The target is the polysaccharide biosynthesis protein CapD-like domain-containing protein.

Target sequence: MLNNRNILITGGTGSFGKKFTEFILKKYSPERIIIFSRDEYKQSEMAKVFSPSEYPVRYFLGDIRDKDRLYRAFEGIDYVVHAAALKQVPALEYNL

Starting nanobody: EVQLVESGGGLVQAGGSLRLSCVASGITIENNWMAWYRQPPGNERDWVATIGGDITNYADSVKGRFTVSRDNAKNTLYLQMNSLEPEDTATYYCWDHFNRIWGQGTLVTVSS

Modelled complex:
Amino acid sequence: MLNNRNILITGGTGSFGKKFTEFILKKYSPERIIIFSRDEYKQSEMAKVFSPSEYPVRYFLGDIRDKDRLYRAFEGIDYVVHAAALKQVPALEYNL
Amino acid sequence: EVQLVESGGGLVQAGGSLRLSCVASGITIENNWMAWYRQPPGNERDWVATIGGDITNYADSVKGRFTVSRDNAKNTLYLQMNSLEPEDTATYYCWDHFNRIWGQGTLVTVSS
């Protein structure tokens, strides 16, 4: 299902977002996972675990309230996961 | 020039084993997100296995039978294929995700 797909995770540097990223990487072969979040320090810490040089994970610094930034992040995205809104169970949202 | 060159394909009877190799030149594959794909005759290219970071991952159809690995010193990716079935007949391709490079493919034919 997620093989060769572009996945964007909003709020992805939290504990849920990190766990869901790991799940995708262990279960599928995604084209790209984009971590979209505002906290540069948390992104840098996450990148030590899921390095862009070793995994198809990329970090996009931005705020979901910044419409222009969000539109750029959505380019070519197959699925959006709102990690900040989901604290217990991941949900996939098709965004075509 | 950057190349991925597969080898190790051939004709094997069902239940047999083969080890495929993918030798990279012009790039270093250490820790890269790399994969094996296969294209059965007359069909689309299907994902088989992935290796990257600390992860190996497999399509359901090959789990328990195939093992992906690499030897960084030889800049070589491997696919160990055990308990081969006629449905495994395909051209097998090596893929480097970050450099967007395919190998030329190596044909595996599994006879009953």

Every binding outcome here is a prediction from a modelled interface, so structures and outcomes alike are computed, not measured.

The first design puts arginine in place of binder Asn31 in CDR1 and leucine in place of Thr50 in CDR2 (numbering is sequential along each chain). Asn31 rests against target Glu54, and Thr50 hydrogen-bonds to target Ser29. The pair probably impairs predicted binding severely. No reliable complex emerges. Leucine lacks the hydroxyl of threonine, which may matter, but the two effects cannot be separated.

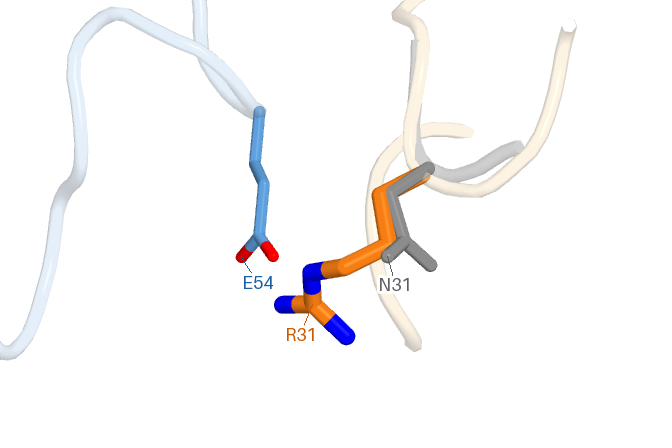
Arginine (orange) in place of binder Asn31 (gray), overlaid on the starting nanobody's pose beside target Glu54 (blue). In every panel, a dashed line is a polar contact in that particular model; some don't hold up in repeat predictions, and the text doesn't count them.

The starting nanobody remains the parent, the best design so far, and receives methionine in place of Trp33 and histidine in place of Asp54. Trp33 lies against target Leu25, Tyr55 and Pro56, while Asp54 makes a backbone hydrogen bond to target Tyr55. Predicted affinity after these substitutions is greatly reduced. The new contacts are uncertain, but a slender methionine may cover this hydrophobic patch less well than an indole ring.

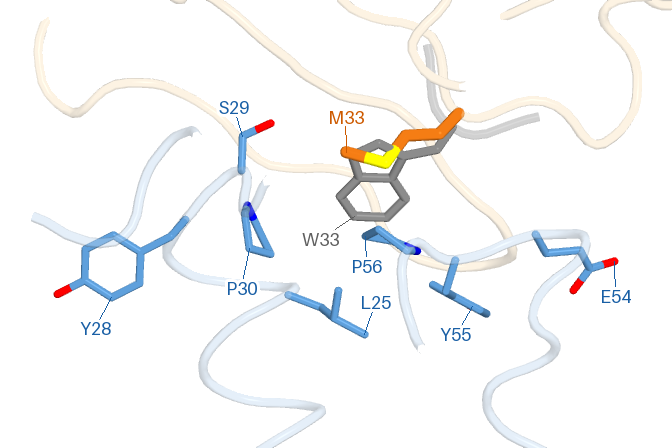
Methionine in place of binder Trp33, near target Leu25, Tyr55 and Pro56.

Methionine in place of binder Gly53 comes with tyrosine in place of Phe98 in CDR3. Gly53 grazes target Glu54 and Tyr55, and Phe98 sits against target Ser53, Glu54 and Tyr55. Modelled binding under this pair is severely impaired. The binder cannot be placed with confidence. Both substitutions add bulk, so crowding at either site is possible.

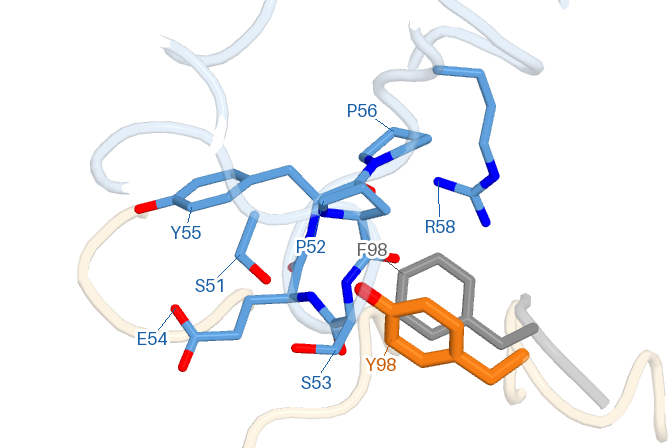
Tyrosine in place of binder Phe98, overlaid on the parent's pose near target Ser53, Glu54 and Tyr55.

Methionine in place of binder Asp54 changes only the CDR2 residue with the backbone hydrogen bond to target Tyr55. Introduced into this binder, it is a predicted improvement for binding. The bond persists, so this contact does not explain the gain. Removing a negative charge from a loop close to target Glu54 may help. This design becomes the parent.

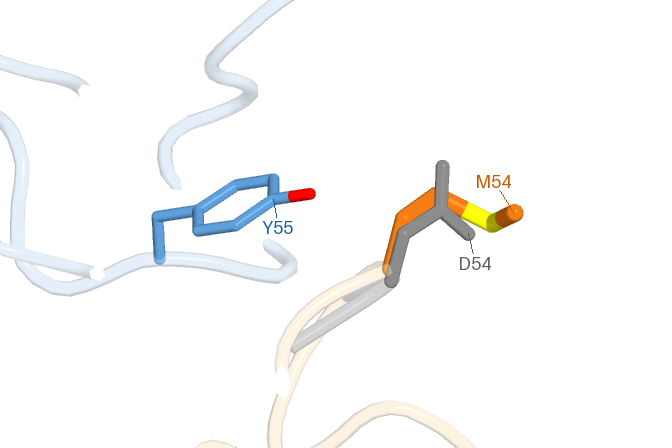
Methionine in place of binder Asp54, beside target Tyr55.

The next design has lysine in place of Gly52 and valine in place of Ile55, both in CDR2. Gly52 lightly brushes target Glu54 and Tyr55, while Ile55 nestles against target Leu25, Lys26 and Tyr55. With the parent as the baseline, the pair sharply lowers computed affinity. No dependable pose results. Lysine may lack room, or the shorter valine may leave the patch underfilled.

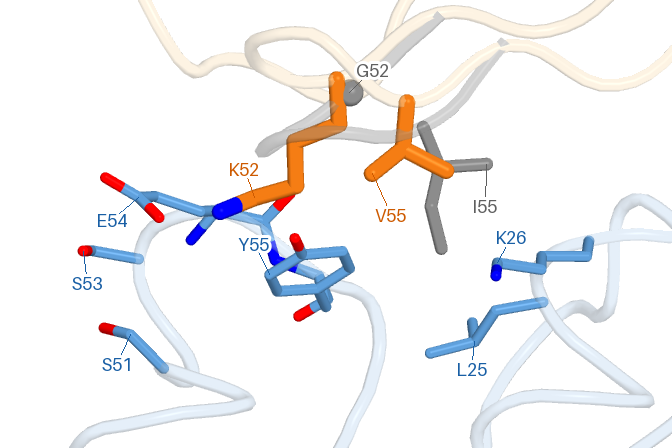
Lysine in place of binder Gly52 and valine in place of Ile55, overlaid on the parent's pose near target Leu25, Lys26, Glu54 and Tyr55.

Serine in place of binder Thr50, the partner of target Ser29, is combined with tyrosine in place of binder Ile55, which contacts target Leu25, Lys26 and Tyr55. Together they are expected to weaken binding a great deal. Both new residues keep the old contacts, and the tyrosine adds a hydrogen bond to target Glu22. However, binder Phe98 loses contact with target Glu54 and Tyr55, suggesting a shift that costs CDR3 its fit.

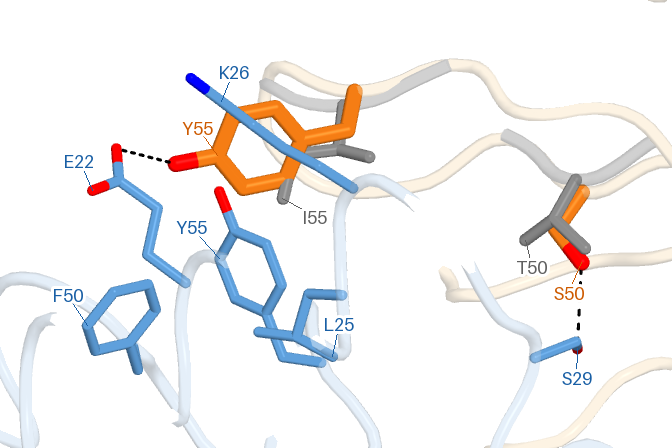
Serine in place of binder Thr50 and tyrosine in place of Ile55, near target Glu22, Leu25, Lys26 and Ser29.

Tyrosine in place of binder Ile55 is next paired with leucine in place of Phe98. Both original residues touch target Tyr55, one from CDR2 and one from CDR3. Expected affinity after the two substitutions is much reduced. Without a trustworthy model of the complex, the loss cannot be traced to either.

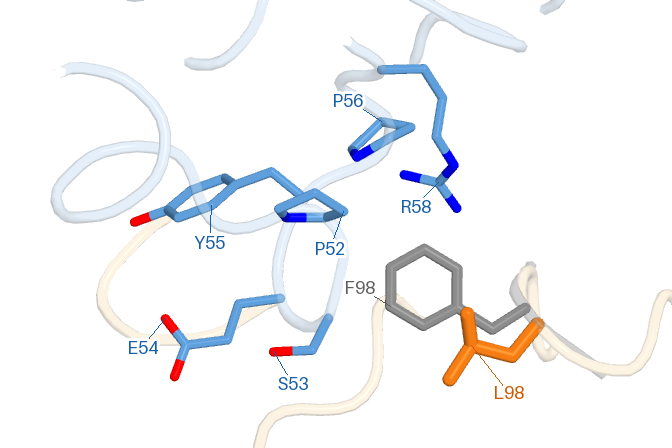
Leucine in place of binder Phe98, overlaid on the parent's pose near target Ser53, Glu54 and Tyr55.

Another design joins lysine in place of binder Gly53 to tyrosine in place of Ile55. In this parent, Gly53 shares a main-chain hydrogen bond with target Glu54, and Ile55 covers the patch around target Leu25. Binding under this pair is predicted to be impaired. The lysine forms a salt bridge with target Glu54, and the tyrosine hydrogen-bonds to target Glu22. These gains may not repay the loss of the main-chain bond.

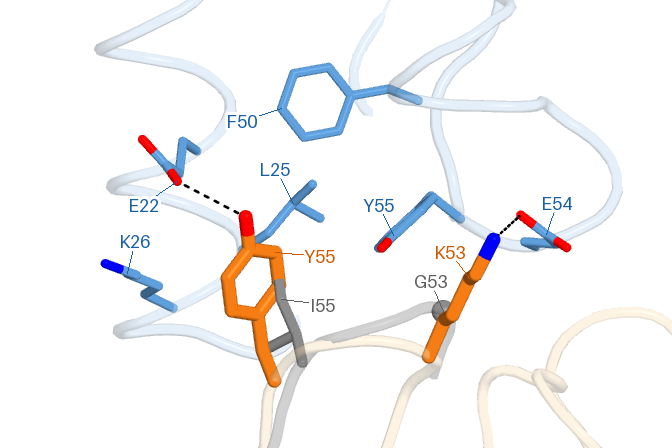
Lysine in place of binder Gly53 and tyrosine in place of Ile55, near target Glu22, Leu25, Glu54 and Tyr55.

Valine in place of binder Asn57 alters a CDR2 residue that touches target Lys26 and hydrogen-bonds to the backbone of target Leu25, Lys26 and Tyr28. Introduced into this parent, it is a major setback for predicted binding. The binder finds no convincing placement. A valine side chain cannot form hydrogen bonds, and this particular parent may depend on them.

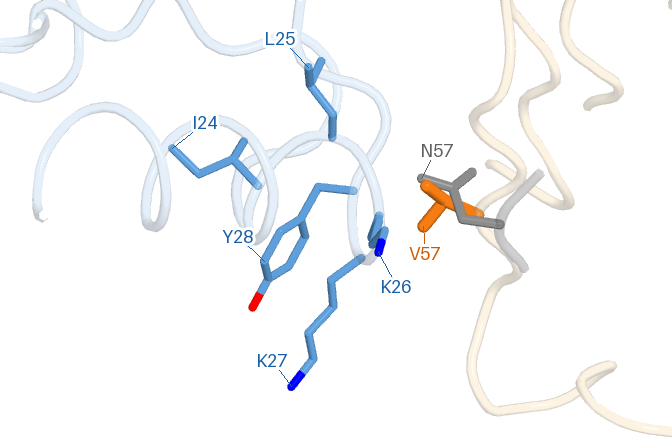
Valine in place of binder Asn57, overlaid on the parent's pose near target Leu25, Lys26 and Tyr28.

Tyrosine in place of binder Ile55 now appears alone, at the contact with target Leu25, Lys26 and Tyr55. Relative to the parent, it lowers modelled affinity. The ring touches the same residues without bonding to target Glu22. Binder Phe98 gains contact with target Pro56, while binder Asn57 no longer rests on target Lys26, so the larger ring may unsettle this version of CDR2.

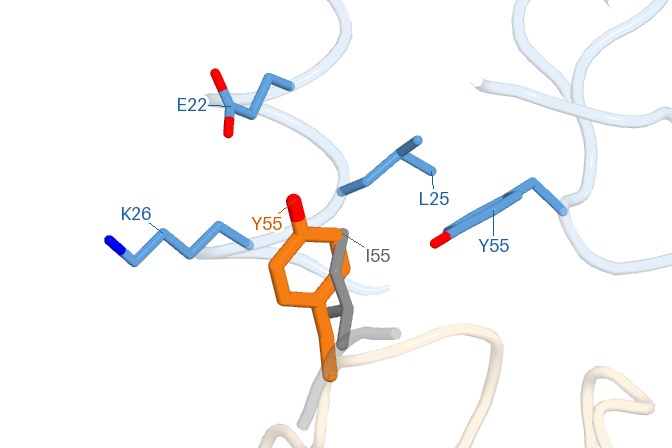
Tyrosine in place of binder Ile55, near target Glu22, Leu25, Lys26 and Tyr55.

Lysine in place of binder Gly53, whose main chain bonds to that of target Glu54, also appears alone. It is predicted to impair binding heavily. The salt bridge to target Glu54 forms, but the main-chain bond is gone, as is the backbone bond from binder Met54 to target Tyr55. A side chain here seems to disturb a close approach that glycine permits.

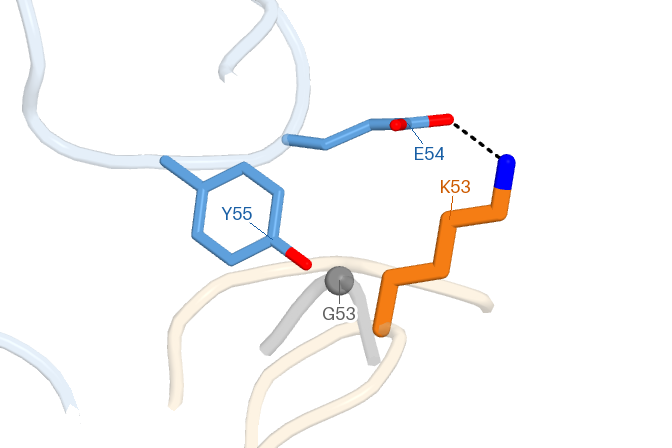
Lysine in place of binder Gly53, beside target Glu54 and Tyr55.

Tyrosine in place of binder Ile55 and valine in place of Asn57 together change two residues that engage target Leu25 and Lys26. Computed affinity after this combination is far lower. The pose is too uncertain to interpret, though the result agrees with the effect of each substitution alone in this parent.

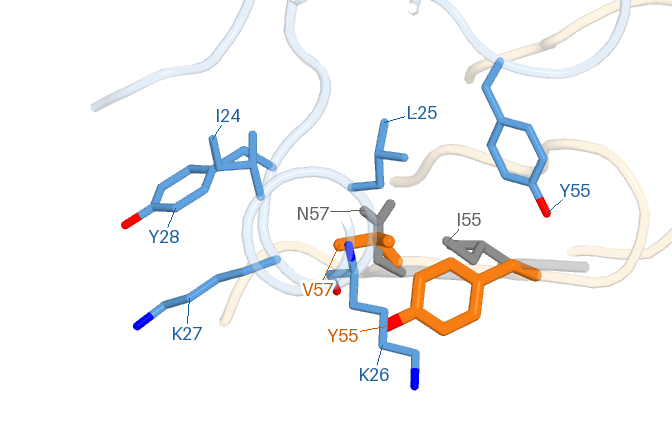
Tyrosine in place of binder Ile55 and valine in place of Asn57, overlaid on the parent's pose near target Leu25, Lys26 and Tyr28.

Leucine in place of binder Ile55 changes the shape, but not the size, of the side chain facing target Leu25, Lys26 and Tyr55. Predicted binding under this substitution is impaired. Leucine reaches the same residues, so the contacts offer no explanation. Its different branching may fit less snugly.

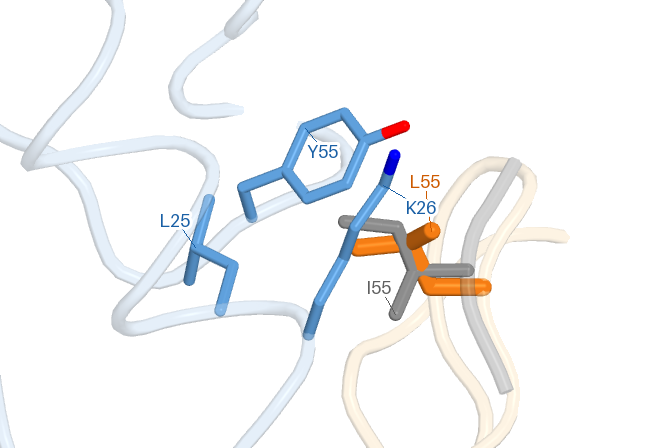
Leucine in place of binder Ile55, against target Leu25, Lys26 and Tyr55.

Lysine in place of binder Gly53 is then combined with valine in place of Asn57. Both original residues bond to the target backbone, the glycine at Glu54 and the asparagine at Leu25, Lys26 and Tyr28. In this binder, the pair is a large setback for expected binding. No credible complex is obtained, plausibly because both attachments are disturbed.

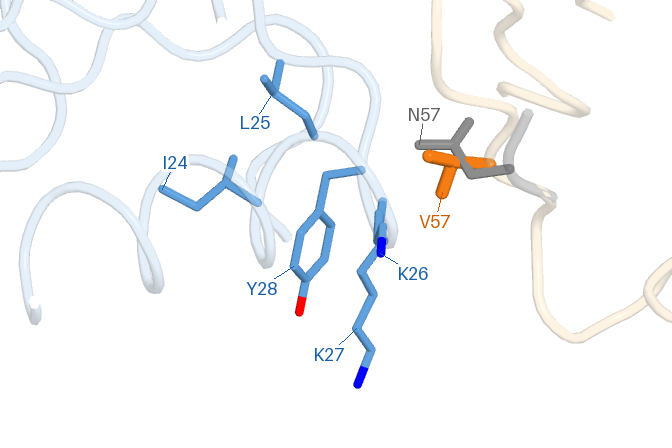
Valine in place of binder Asn57, overlaid on the parent's pose along target Ile24 to Tyr28.

Arginine in place of binder Asn32 in CDR1 accompanies valine in place of Asn57. Asn32 has no consistent target contact, whereas Asn57 bonds to the backbone around target Lys26. With the parent as the baseline, the pair raises predicted affinity. Val57 settles against target Lys27 and Tyr28, Arg32 just skims target Ser53 and Glu54, and binder Trp33 gains a main-chain hydrogen bond with target Glu54. Since valine alone is strongly unfavorable, arginine appears to make the difference in this pairing, perhaps by repositioning CDR1 or complementing the charge of target Glu54. Both substitutions join Met54 in the new parent.

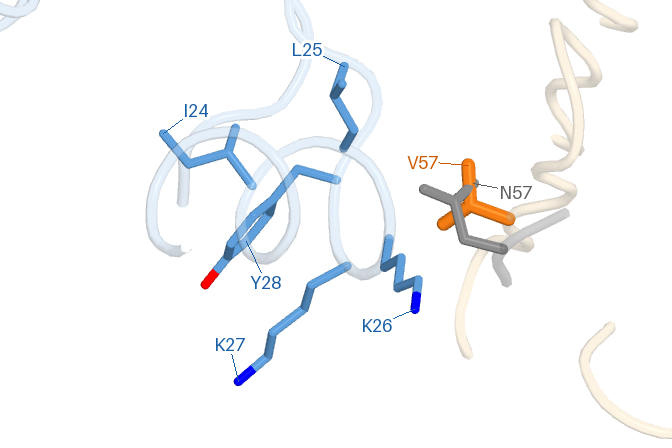
Valine in place of binder Asn57, near target Lys26, Lys27 and Tyr28.

This parent receives methionine in place of Gly53 and histidine in place of Arg100 in CDR3. Gly53 now only grazes target Glu54 and Tyr55, and Arg100 forms a salt bridge with target Glu31. The substitutions are expected to impair binding greatly. The model gives no settled pose. Histidine, shorter and mostly uncharged, is unlikely to sustain the bridge, and methionine may crowd CDR2.

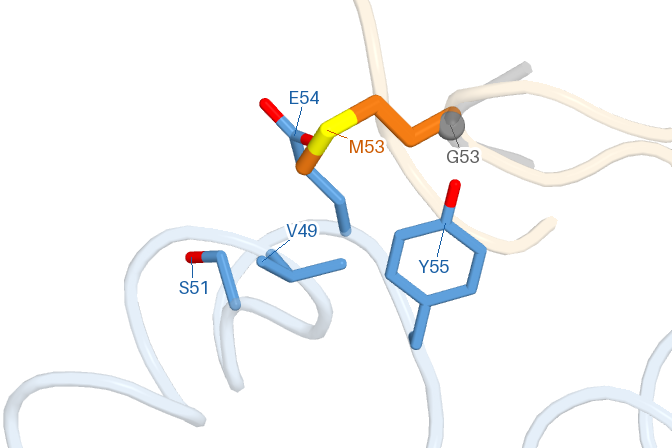
Methionine in place of binder Gly53, overlaid on the parent's pose near target Glu54 and Tyr55.

Tyrosine in place of binder Ile55 and leucine in place of Phe98 recur in the current parent. Ile55 touches target Leu25, Lys26 and Tyr55, and Phe98 touches target Ser53, Glu54 and Tyr55. Modelled affinity after the pair is sharply reduced. The new tyrosine bonds to target Glu22, but target Tyr55 loses both its contact with binder residue 98 and its backbone bond with binder Met54. A looser hold on that target residue is a likely cause.

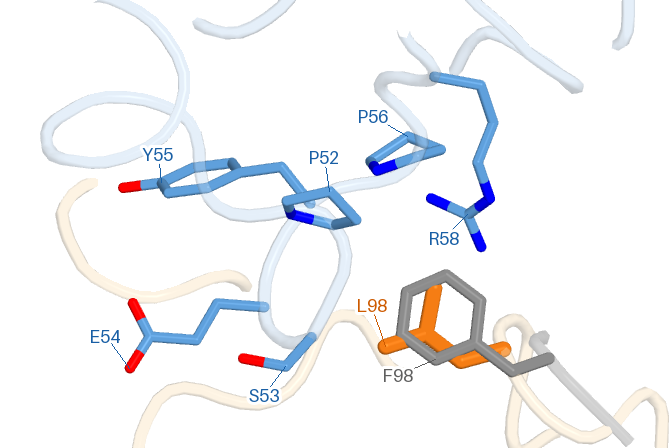
Leucine in place of binder Phe98, near target Ser53, Glu54 and Tyr55.

Lysine in place of binder Met54 is paired with tyrosine in place of Ile55. Met54 makes the backbone bond to target Tyr55, and Ile55 lies against target Leu25, Lys26 and Tyr55. Binding under this pair is predicted to be improved. Those contacts survive, the new tyrosine hydrogen-bonds to target Glu22, and binder Thr50 now also presses against target Ser29. Lysine may suit the acidic surroundings and help accommodate the ring, although neither substitution is tested alone in this parent. Both are carried forward.

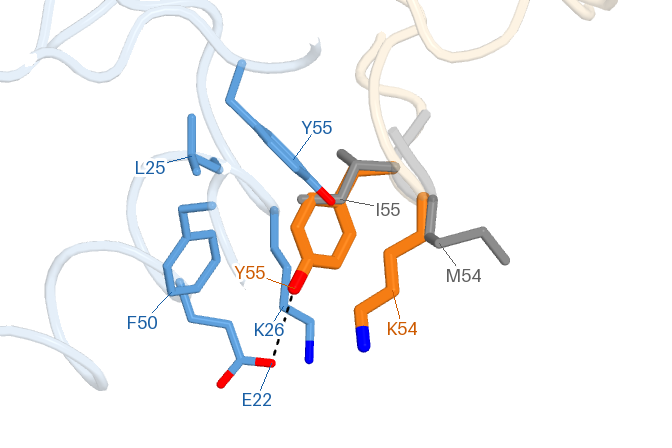
Lysine in place of binder Met54 and tyrosine in place of Ile55, near target Glu22, Leu25, Lys26 and Tyr55.

The resulting parent takes glutamine in place of Gly53 and arginine in place of its own Tyr55. The glycine brushes target Glu54 and Tyr55, while the tyrosine bonds to target Glu22 and covers the patch around target Leu25 and Lys26. Introduced together, the substitutions are a severe setback for computed binding. No reliable arrangement is found. Glutamine may lack room, and arginine may sit poorly beside the positive charge of target Lys26.

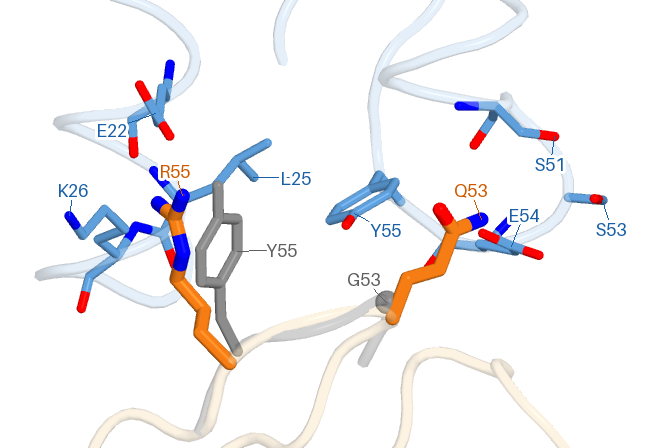
Glutamine in place of binder Gly53 and arginine in place of binder Tyr55, overlaid on the parent's pose near target Glu22, Lys26 and Glu54.

The best design overall carries Arg32, Lys54, Tyr55 and Val57. It is predicted to bind far better than the starting nanobody, with moderate confidence in the modelled interface.

Final sequence: EVQLVESGGGLVQAGGSLRLSCVASGITIENRWMAWYRQPPGNERDWVATIGGKYTVYADSVKGRFTVSRDNAKNTLYLQMNSLEPEDTATYYCWDHFNRIWGQGTLVTVSS

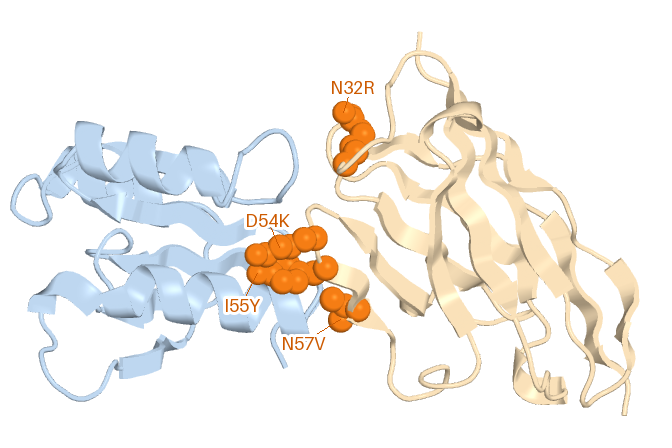
The whole final complex, with the target in pale blue, the binder in pale orange and the side chains that differ from the start as orange spheres.

The predictions favor a binder that surrounds target Tyr55 with aromatic side chains at positions 33, 55 and 98, with the first two also covering target Leu25. Polar contacts flank this core: binder Thr50 bonds to target Ser29, and binder His97 and Arg100 engage the backbone and charge of target Glu31. From the binder's framework, Tyr37 bonds to target Asn4 and Trp47 rests on target Asn3 and Ser29. Of these binder positions only 55 is varied alone, so the needs of the others are inferred.

The favored CDR2 keeps its glycines and has methionine or lysine rather than aspartate at position 54, with the backbone bond to target Tyr55 intact. Two preferences depend on context. Binder Val57 is favored only alongside Arg32, and binder Tyr55 only when it arrives with Lys54 in that same background. Otherwise, asparagine at 57 and isoleucine at 55 fare better.

The predictions disfavor every design that adds a side chain at binder position 53, and likewise those that replace Asn31, Trp33, Thr50, Gly52, Phe98 or Arg100, although each of these six changes only alongside a second substitution. They also argue against gaining a salt bridge or hydrogen bond at the expense of the packing and backbone bonding around target Tyr55.